# Reading a minibinder interface on holo-[acyl-carrier-protein] synthase

The target is holo-[acyl-carrier-protein] synthase from Eubacteriales: MIRGIGIDVLSVDRIARSMENPRFLSRMFTEGEQTKIMRGGPSTAAGIFAAKEAVVKALGTGFDGIAFHDVEVVWSVKGQPEARLTGGAAARLSAVEADRVHLSISHDGGRAVAIAVLEGE

The starting binder, a 77-residue minibinder and the first template: MMTPEELKDAFLELGRQARRTGSVDKEFTRRLLEEVANLPEEYSPEAFRLLVKLDNVASGSAAEYGEAIAAYGEKLV

Computed backbone of the complex, before any changes:
């Protein structure tokens, strides 16, 4: 059963400008995400940012009670993006009776789009 | 470098702009991003996130962030 859905859209160029601040990466992203961003550049950063926003929108609370690092985007060996939830995000996932988060990230026209779907029994 | 009080006033002003007009001064928003690097670490992730969202919203779409920006500003001491 779908327990929530969220979508977010971001400009890659504006994320690139935010990355000019050397603290942006370290304060917004986990070490694993930073490693991925170092390889993929601003496009990857925009996708991850949009994915975190989409997950939190799907949880229905925004970031109230959820730290930005409580949602981590990781990649499977097949290259599929996945969300790992901890802390307040994990608690909220349980509260909405979901046990899986599905992610899709796409890029077109200088924007990153992310969709998150929460699934439970 | 802005003081904590100046940062608070800036966040409250951005919140008012966003709620009143649906738009914010993007150049000021970008400059404020540079200033938040001086916030204590426990405050700065939310500040960066909100300012990134304001920098990314289309003209006329900033209003939904106005309360969050103002609420963050009220937390600064």
């Amino acid at each position: 059963m779908i327990r929530g859905i969220g979508i977010d859209v971001l400009s890659v160029d504006r994320i690139a400008r935010s990355m000019e601040n050397p603290r942006f990466l370290s304060r917004m992203f986990t070490e694993g995400e930073q490693t991925k961003i170092m390889r993929g550049g601003p496009s990857t950063a925009a996708g991850i940012f949009a994915a975190k926003e989409a997950v939190v929108k799907a949880l229905g609370t925004g970031f109230d009670g959820i730290a930005f690092h409580d949602v981590e985007v990781v990649w499977s060996v097949k290259g599929q993006p996945e969300a790992r939830l901890t802390g307040g995000a994990a608690a909220r996932l349980s509260a909405v009776e979901a046990d899986r988060v599905h992610l899709s990230i796409s890029h077109d026209g200088g924007r990153a789009v992310a969709i998150a779907v929460l699934e439970g029994e | 470098m802005m003081t904590p009080e100046e940062l608070k006033d800036a966040f409250l002003e951005l919140g008012r702009q966003a709620r009143r007009t649906g738009s914010v001064d993007k150049e000021f928003t970008r400059r404020l991003l540079e200033e938040v690097a001086n916030l204590p670490e426990e405050y700065s992730p939310e500040a960066f996130r909100l300012l990134v969202k304001l920098d990314n919203v289309a003209s006329g779409s900033a209003a939904e962030y106005g309360e969050a920006i103002a609420a963050y500003g009220e937390k600064l001491v």

Every structure and every verdict below is a model's prediction; nothing was measured in the laboratory.

## The middle of helix 3

Step 1 makes three changes to the binder: E34Q on helix 2, and F48T and R49N side by side on helix 3. The combination is predicted to be very harmful, so the starting design remains the template. In that template, F48 lies against the target's N21, F24, R27 and M28. Its neighbor R49 touches M28, F63 and F68 and forms a salt bridge with the target's E53, while E34 has no steady contact. With the changes, the model no longer finds a placement it trusts, so there are no new contacts to compare. A likely reason is that threonine and asparagine are too small to replace a phenylalanine ring and a long, charged arginine.

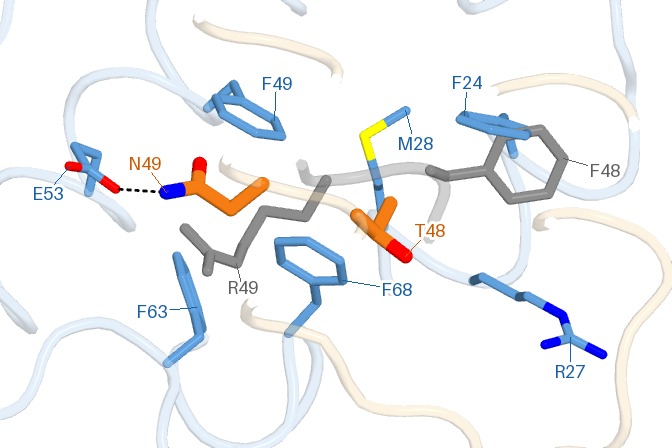
Close-up of F48T and R49N, with the old side chains in gray, the new ones in orange and the target's residues, among them F24, R27, E53 and F68, in blue. Each close-up shows one of several predicted models, with close polar atoms joined by dashes; a bond that most other predictions lack is treated as absent in the text.

Step 2 returns to the same two helix 3 positions with F48A and R49M, and adds N38Q near the end of helix 2. This version is expected to be a weaker binder, and the template stays as it was. Again the model gives no reliable pose. Alanine leaves most of the space of the F48 ring empty, and methionine, though long and greasy, has no charge with which to pair with the target's E53. Either loss could contribute, and N38Q, at a position that only grazes the target's R23, cannot be ruled out.

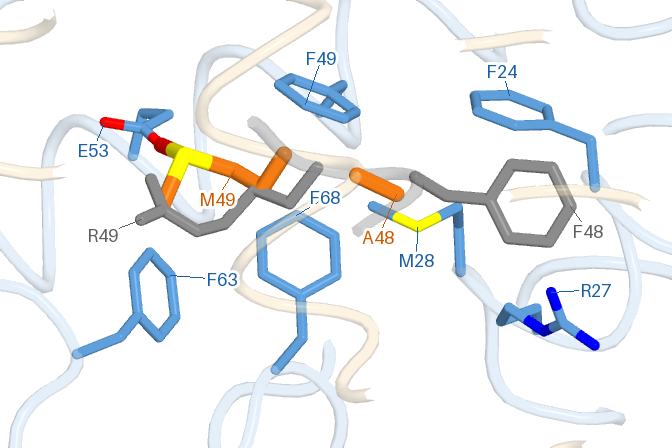
Close-up of F48A and R49M, with target residues including F24, M28, E53 and F68.

## Helix 2 beside the target's S18 to R27

Step 3 moves to helix 2 with L33N and A37G. The pair is predicted to be helpful, and the design carrying both becomes the new template. Before, L33 makes only slight contact with the target's S18 and N21. Afterward, the N33 side chain hydrogen-bonds to the backbone of S18, and the residue's own backbone bonds to N21. At position 37 the binder's backbone already bonds to R23; as glycine it reaches R27 as well. Nearby, E34 gains a backbone bond to N21, N38 bonds to R23, and E41 now touches R27. A polar side chain plausibly suits this hydrogen-bonding stretch better than leucine, but the two changes arrive together, so neither can claim the credit.

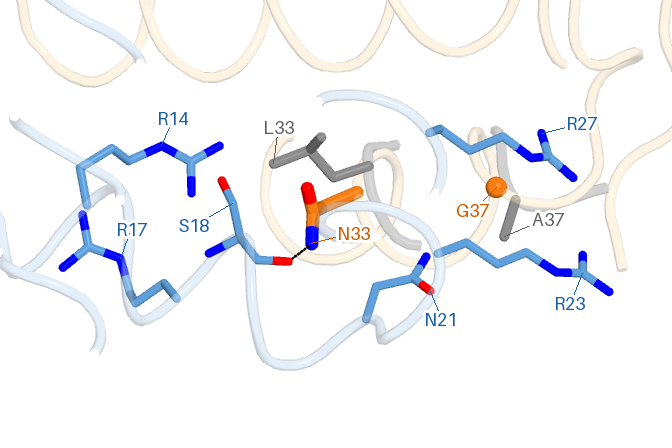
Close-up of L33N and A37G, with target residues including S18, N21, R23 and R27.

## Position 49 and its aromatic surroundings

Step 4 is a single change, R49Y on helix 3. It is predicted to be harmless, neither better nor worse to any clear degree, and the template is kept. In this template R49 lies against the target's F49, F63 and F68 and pairs with E53. Y49 keeps the three phenylalanines and exchanges the salt bridge for a hydrogen bond to E53. An aromatic ring is at home among other rings, which may make up for the lost charge. Binder residue K53 also picks up a salt bridge with the target's E53, while L39 loses its backbone bond to R27.

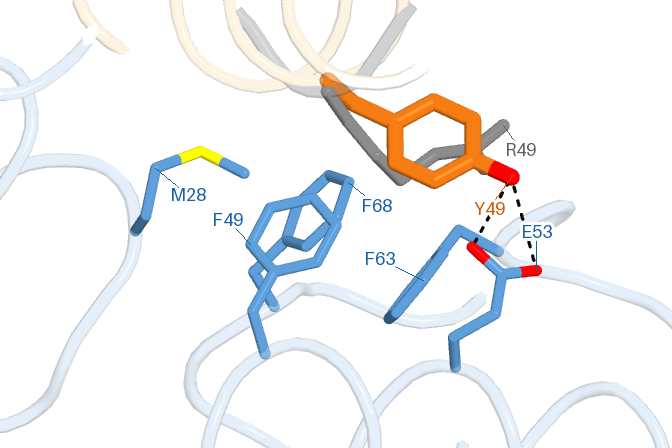
Close-up of R49Y, with target residues F49, E53, F63 and F68.

Step 5 combines R49Y with N33L, which puts the original leucine back on helix 2, and N56D, near the end of helix 3. Together they are expected to give a weaker binder, and the template does not move. Y49 makes the same contacts as in the previous step. L33 loses the side-chain bond to S18's backbone but keeps its own backbone bond to N21. At position 56, asparagine's side chain bonds to the backbones of the target's V9 and S11; aspartate gives these up for a salt bridge with R111. That trade may be a poor one, though N33L is a second candidate.

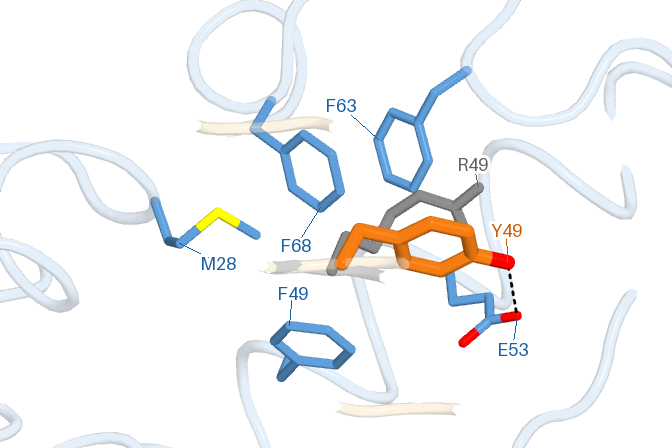
Close-up of R49Y, made alongside N33L and N56D, with target residues F49, E53, F63 and F68.

Step 6 changes L39D in the loop between helices 2 and 3, and R49T. The result is predicted to be very harmful, and the template holds. L39 contributes through its backbone, which bonds to the target's R27; R49 makes the aromatic and E53 contacts already described. The modelled pose is now too uncertain to read. Threonine is probably too short to do the work of arginine or tyrosine at 49, but the effect of L39D cannot be separated from it.

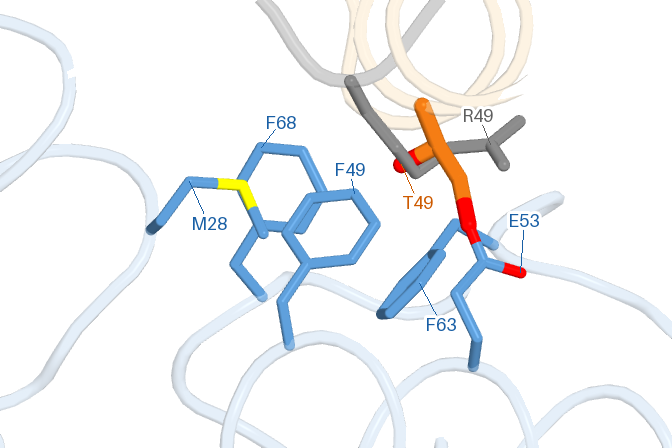
Close-up of R49T, with target residues F49, E53, F63 and F68.

## The start of helix 3 and its greasy face

Step 7 makes three changes along helix 3: P45Y, F48L and V52E. This combination is expected to be a far weaker binder, so the template is unchanged. In it, P45 touches the target's R27, F48 nestles among N21, R23, F24, R27 and M28, and V52 rests on I15, F24 and F49. None of this can be followed afterward, because the pose is lost. The simplest suspicion falls on V52E, which would set a negative charge against three greasy target residues, yet the other two changes may share the blame.

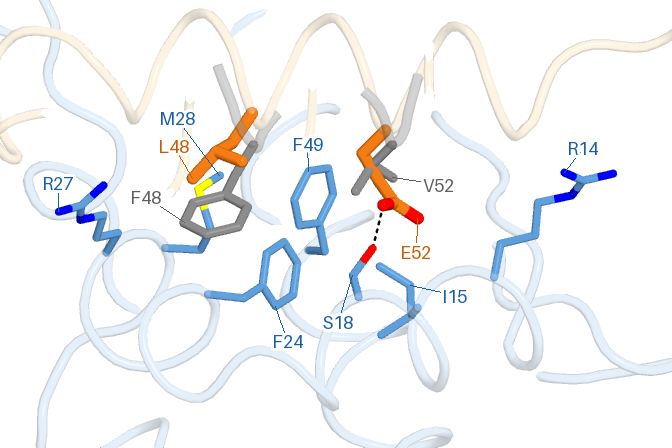
Close-up of F48L and V52E, with target residues including I15, F24, M28 and F49.

Step 8 is one change at the first of those positions, P45I. It is predicted to be helpful, and the design with I45 becomes the template. Here the credit is clear, since nothing else changes. Proline touches only the target's R27; isoleucine touches R27, M28 and F68. A larger greasy side chain next to a methionine and a phenylalanine is a natural match, and it appears to outweigh the contact that F48 loses with R27.

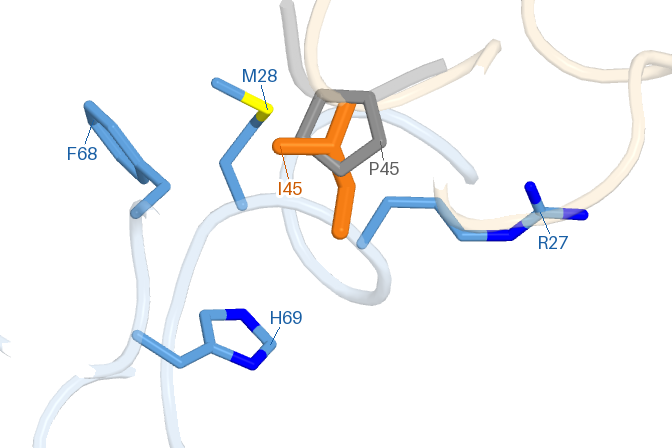
Close-up of P45I, with target residues R27, M28, F68 and H69.

Step 9 makes E41D at the beginning of helix 3 and L51F further along. The pair is predicted to be very harmful, and the template remains. On contacts alone, position 41 looks improved: D41 still touches the target's R27 and adds a salt bridge to it. At 51, however, the backbone bond to R14 disappears, leaving F51 just grazing that residue. Phenylalanine's extra bulk may disturb the fit there, but the contacts alone do not account for so large a drop.

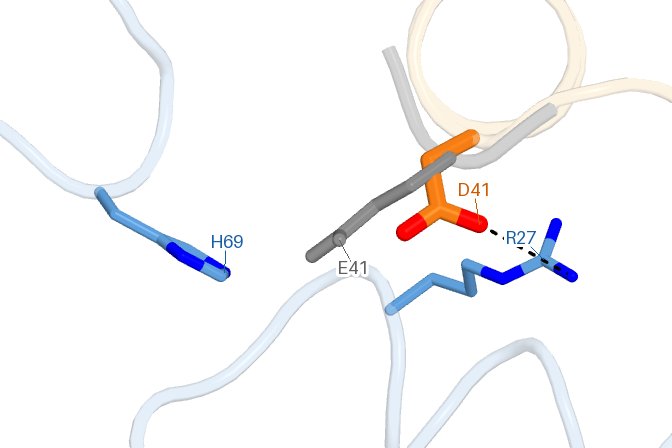
Close-up of E41D, with target residues R27 and H69.

## Helices 2 and 3 in combination

Step 10 pairs N33L with R49Y, now on the template that carries I45. It is expected to bind about as well as that template, which stays in place. L33 again loses the side-chain bond to S18's backbone and keeps the backbone bond to N21, and Y49 again sits among the phenylalanines with a bond to E53. The same two changes were weaker when N56D came with them. This points toward N56D as the damaging part of that trio, although the templates also differ at position 45.

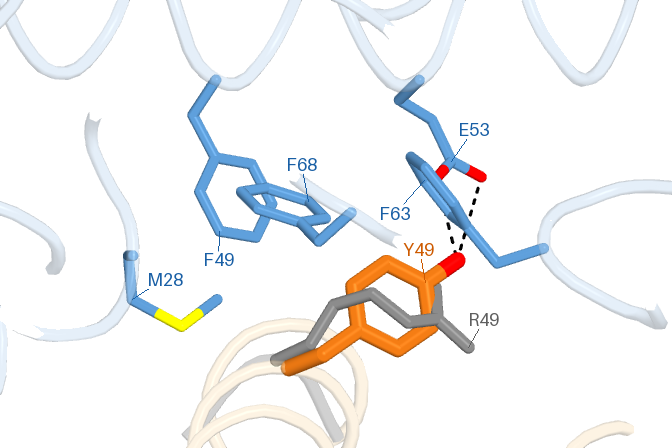
Close-up of R49Y, made alongside N33L, with target residues F49, E53, F63 and F68.

Step 11 introduces two lysines, R30K on helix 2 and N56K on helix 3. Both together are predicted to be harmless, and the template is retained. K30 makes only marginal contact with the target's E20. K56 forms a salt bridge with D8 and keeps a side-chain bond to V9's backbone, but it also sits close to the target's K57, which has the same charge. Attraction and repulsion may roughly cancel here.

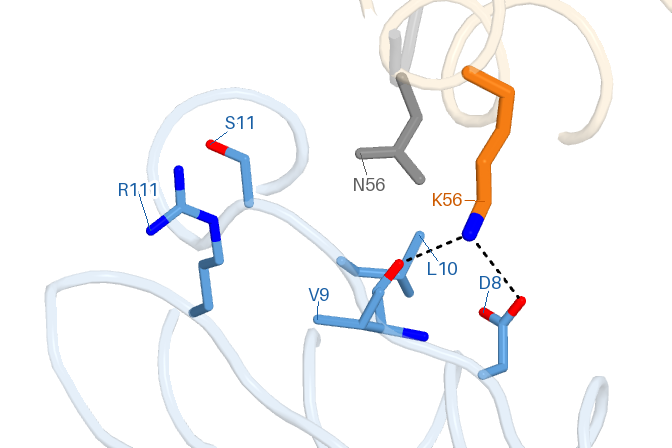
Close-up of N56K, with target residues including D8, V9, L10 and S11.

Step 12 joins R49Y with E34A on helix 2 and A63D on helix 4. The trio is predicted to be helpful, and it supplies the new template. Y49 makes its familiar contacts, and binder residue K53 gains a salt bridge with the target's E53. A34 loses the backbone bond to N21, and D63 touches nothing on the target. Since R49Y by itself made no clear difference earlier, the gain may depend on its partners or on the combination; the contacts do not say which.

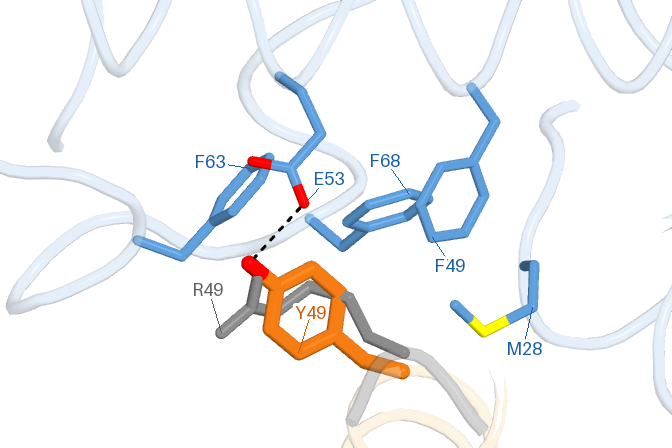
Close-up of R49Y, made alongside E34A and A63D, with target residues F49, E53, F63 and F68.

## Positions 48 and 56, then helix 4

Step 13 puts larger aromatic residues at two helix 3 positions, F48W and N56F. The outcome is expected to be a weaker binder, and the template stands. W48 touches the same five target residues as F48, so its contacts show no obvious fault. F56 still lies against V9 and L10 but loses the side-chain bonds to the backbones of V9 and S11. A greasy ring cannot replace those polar bonds, which may explain the loss, though the extra size at 48 could matter too.

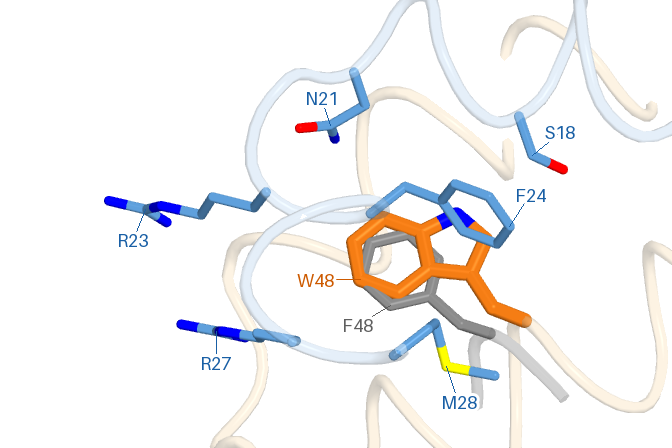
Close-up of F48W, with target residues including N21, F24, R27 and M28.

Step 14 is a single change on helix 4, G73A. It is predicted to be harmless, and the template is kept. Neither glycine nor alanine touches the target at this position, so a small added methyl group has nothing there to help or disturb.

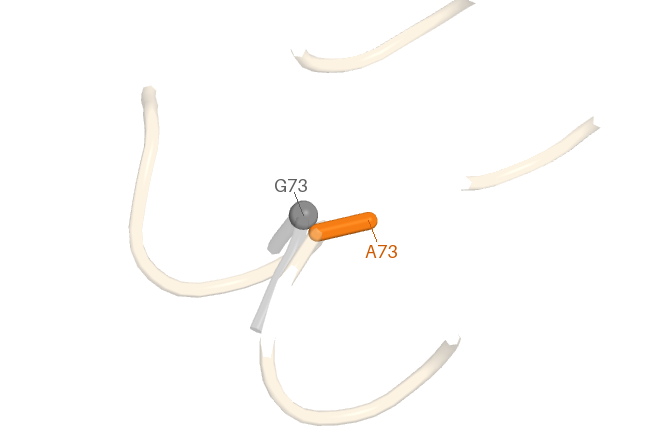
Close-up of G73A, where no target residue is close enough to be drawn.

## Helix 2 once more, and residues away from the target

Step 15 changes A34L and G37A on helix 2 and S44A on helix 3. The set is predicted to be very harmful, and the template is not replaced. Yet L34 gains contact with the target's N21, A37 keeps both backbone bonds and also touches R23, and A44 still touches R27. The only listed loss is F48's contact with N21. Added bulk on helix 2 may strain the close fit, but the contacts do not explain the size of the fall.

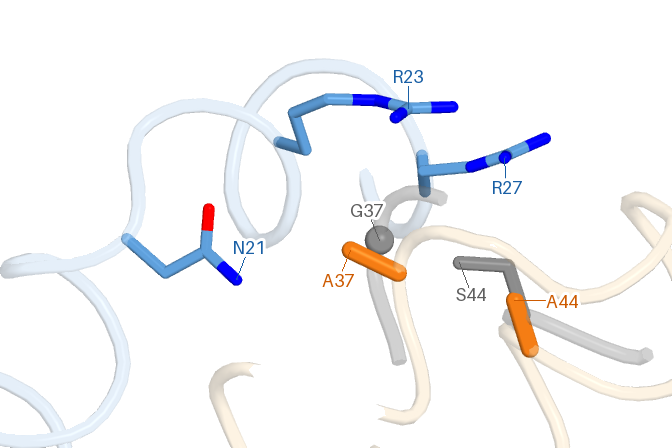
Close-up of G37A and S44A, with target residues N21, R23 and R27.

Step 16 makes S59P, in the loop before helix 4, and E74R, on helix 4 itself. The two are predicted to be helpful together, and the design that carries them becomes the template. Neither position touches the target before or after. N56 shifts slightly, losing its bond to V9's backbone and gaining contact with R14. Proline stiffens a chain, so a steadier loop is possible, but the contacts do not explain the gain.

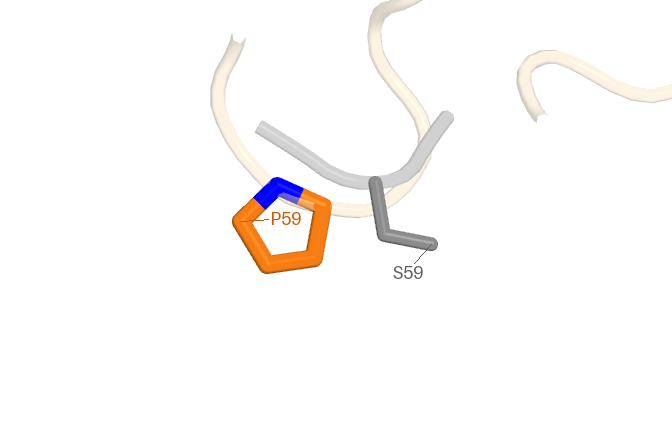
Close-up of S59P, where no target residue is close enough to be drawn.

## The finished design

That last template is the best design overall, and it is expected to be a far stronger binder than the starting one. It carries L33N, E34A, A37G, P45I, R49Y, S59P, A63D and E74R.

The final binder: MMTPEELKDAFLELGRQARRTGSVDKEFTRRLNAEVGNLPEEYSIEAFYLLVKLDNVAPGSADEYGEAIAAYGRKLV

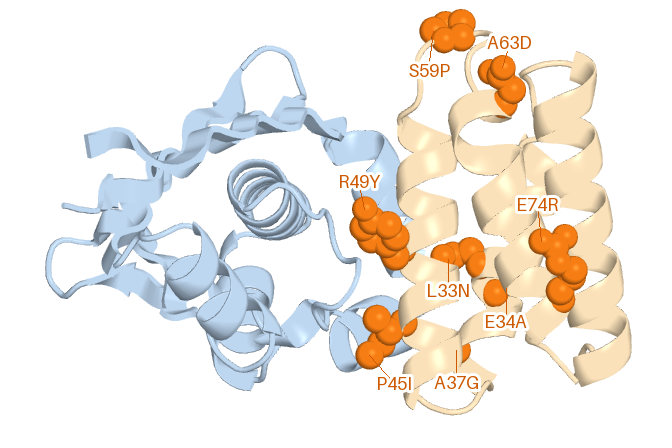
The whole final complex, target in pale blue and binder in pale orange, with the side chains that differ from the start shown as orange spheres.

## What this target wants from a binder

The predictions favor a helix 3 with a greasy, well-filled face. Position 45 gives the clearest lesson: isoleucine, tested alone, beats proline beside the target's R27 and M28. Position 48 favors phenylalanine; threonine, alanine, leucine and tryptophan all appear in weaker designs, though never alone. Position 52 seems to want a small greasy residue such as valine, with the one trial of glutamate clouded by its companions.

Position 49 needs a side chain that can lie among F49, F63 and F68 and still engage E53. Tyrosine and arginine both manage this, while asparagine, methionine and threonine occur only in losing combinations. At 56, the predictions favor a polar side chain that bonds to the target's backbone near V9 and S11. Asparagine does so, lysine is tolerated, and aspartate and phenylalanine are doubtful.

On helix 2, asparagine at 33 and glycine at 37 came in together with a gain, but leucine at 33 was later tolerated, so the asparagine is not proven essential. Bulk at 34 and 37 is best treated with caution, since it was tried only in a losing set.

Finally, contacts are not the whole story. Changes at 59, 63 and 74 came with gains without touching the target, and some losing designs kept most of their contacts. What the predictions favor avoiding is small or charged replacements on the greasy face, and several changes at once where the interface already fits.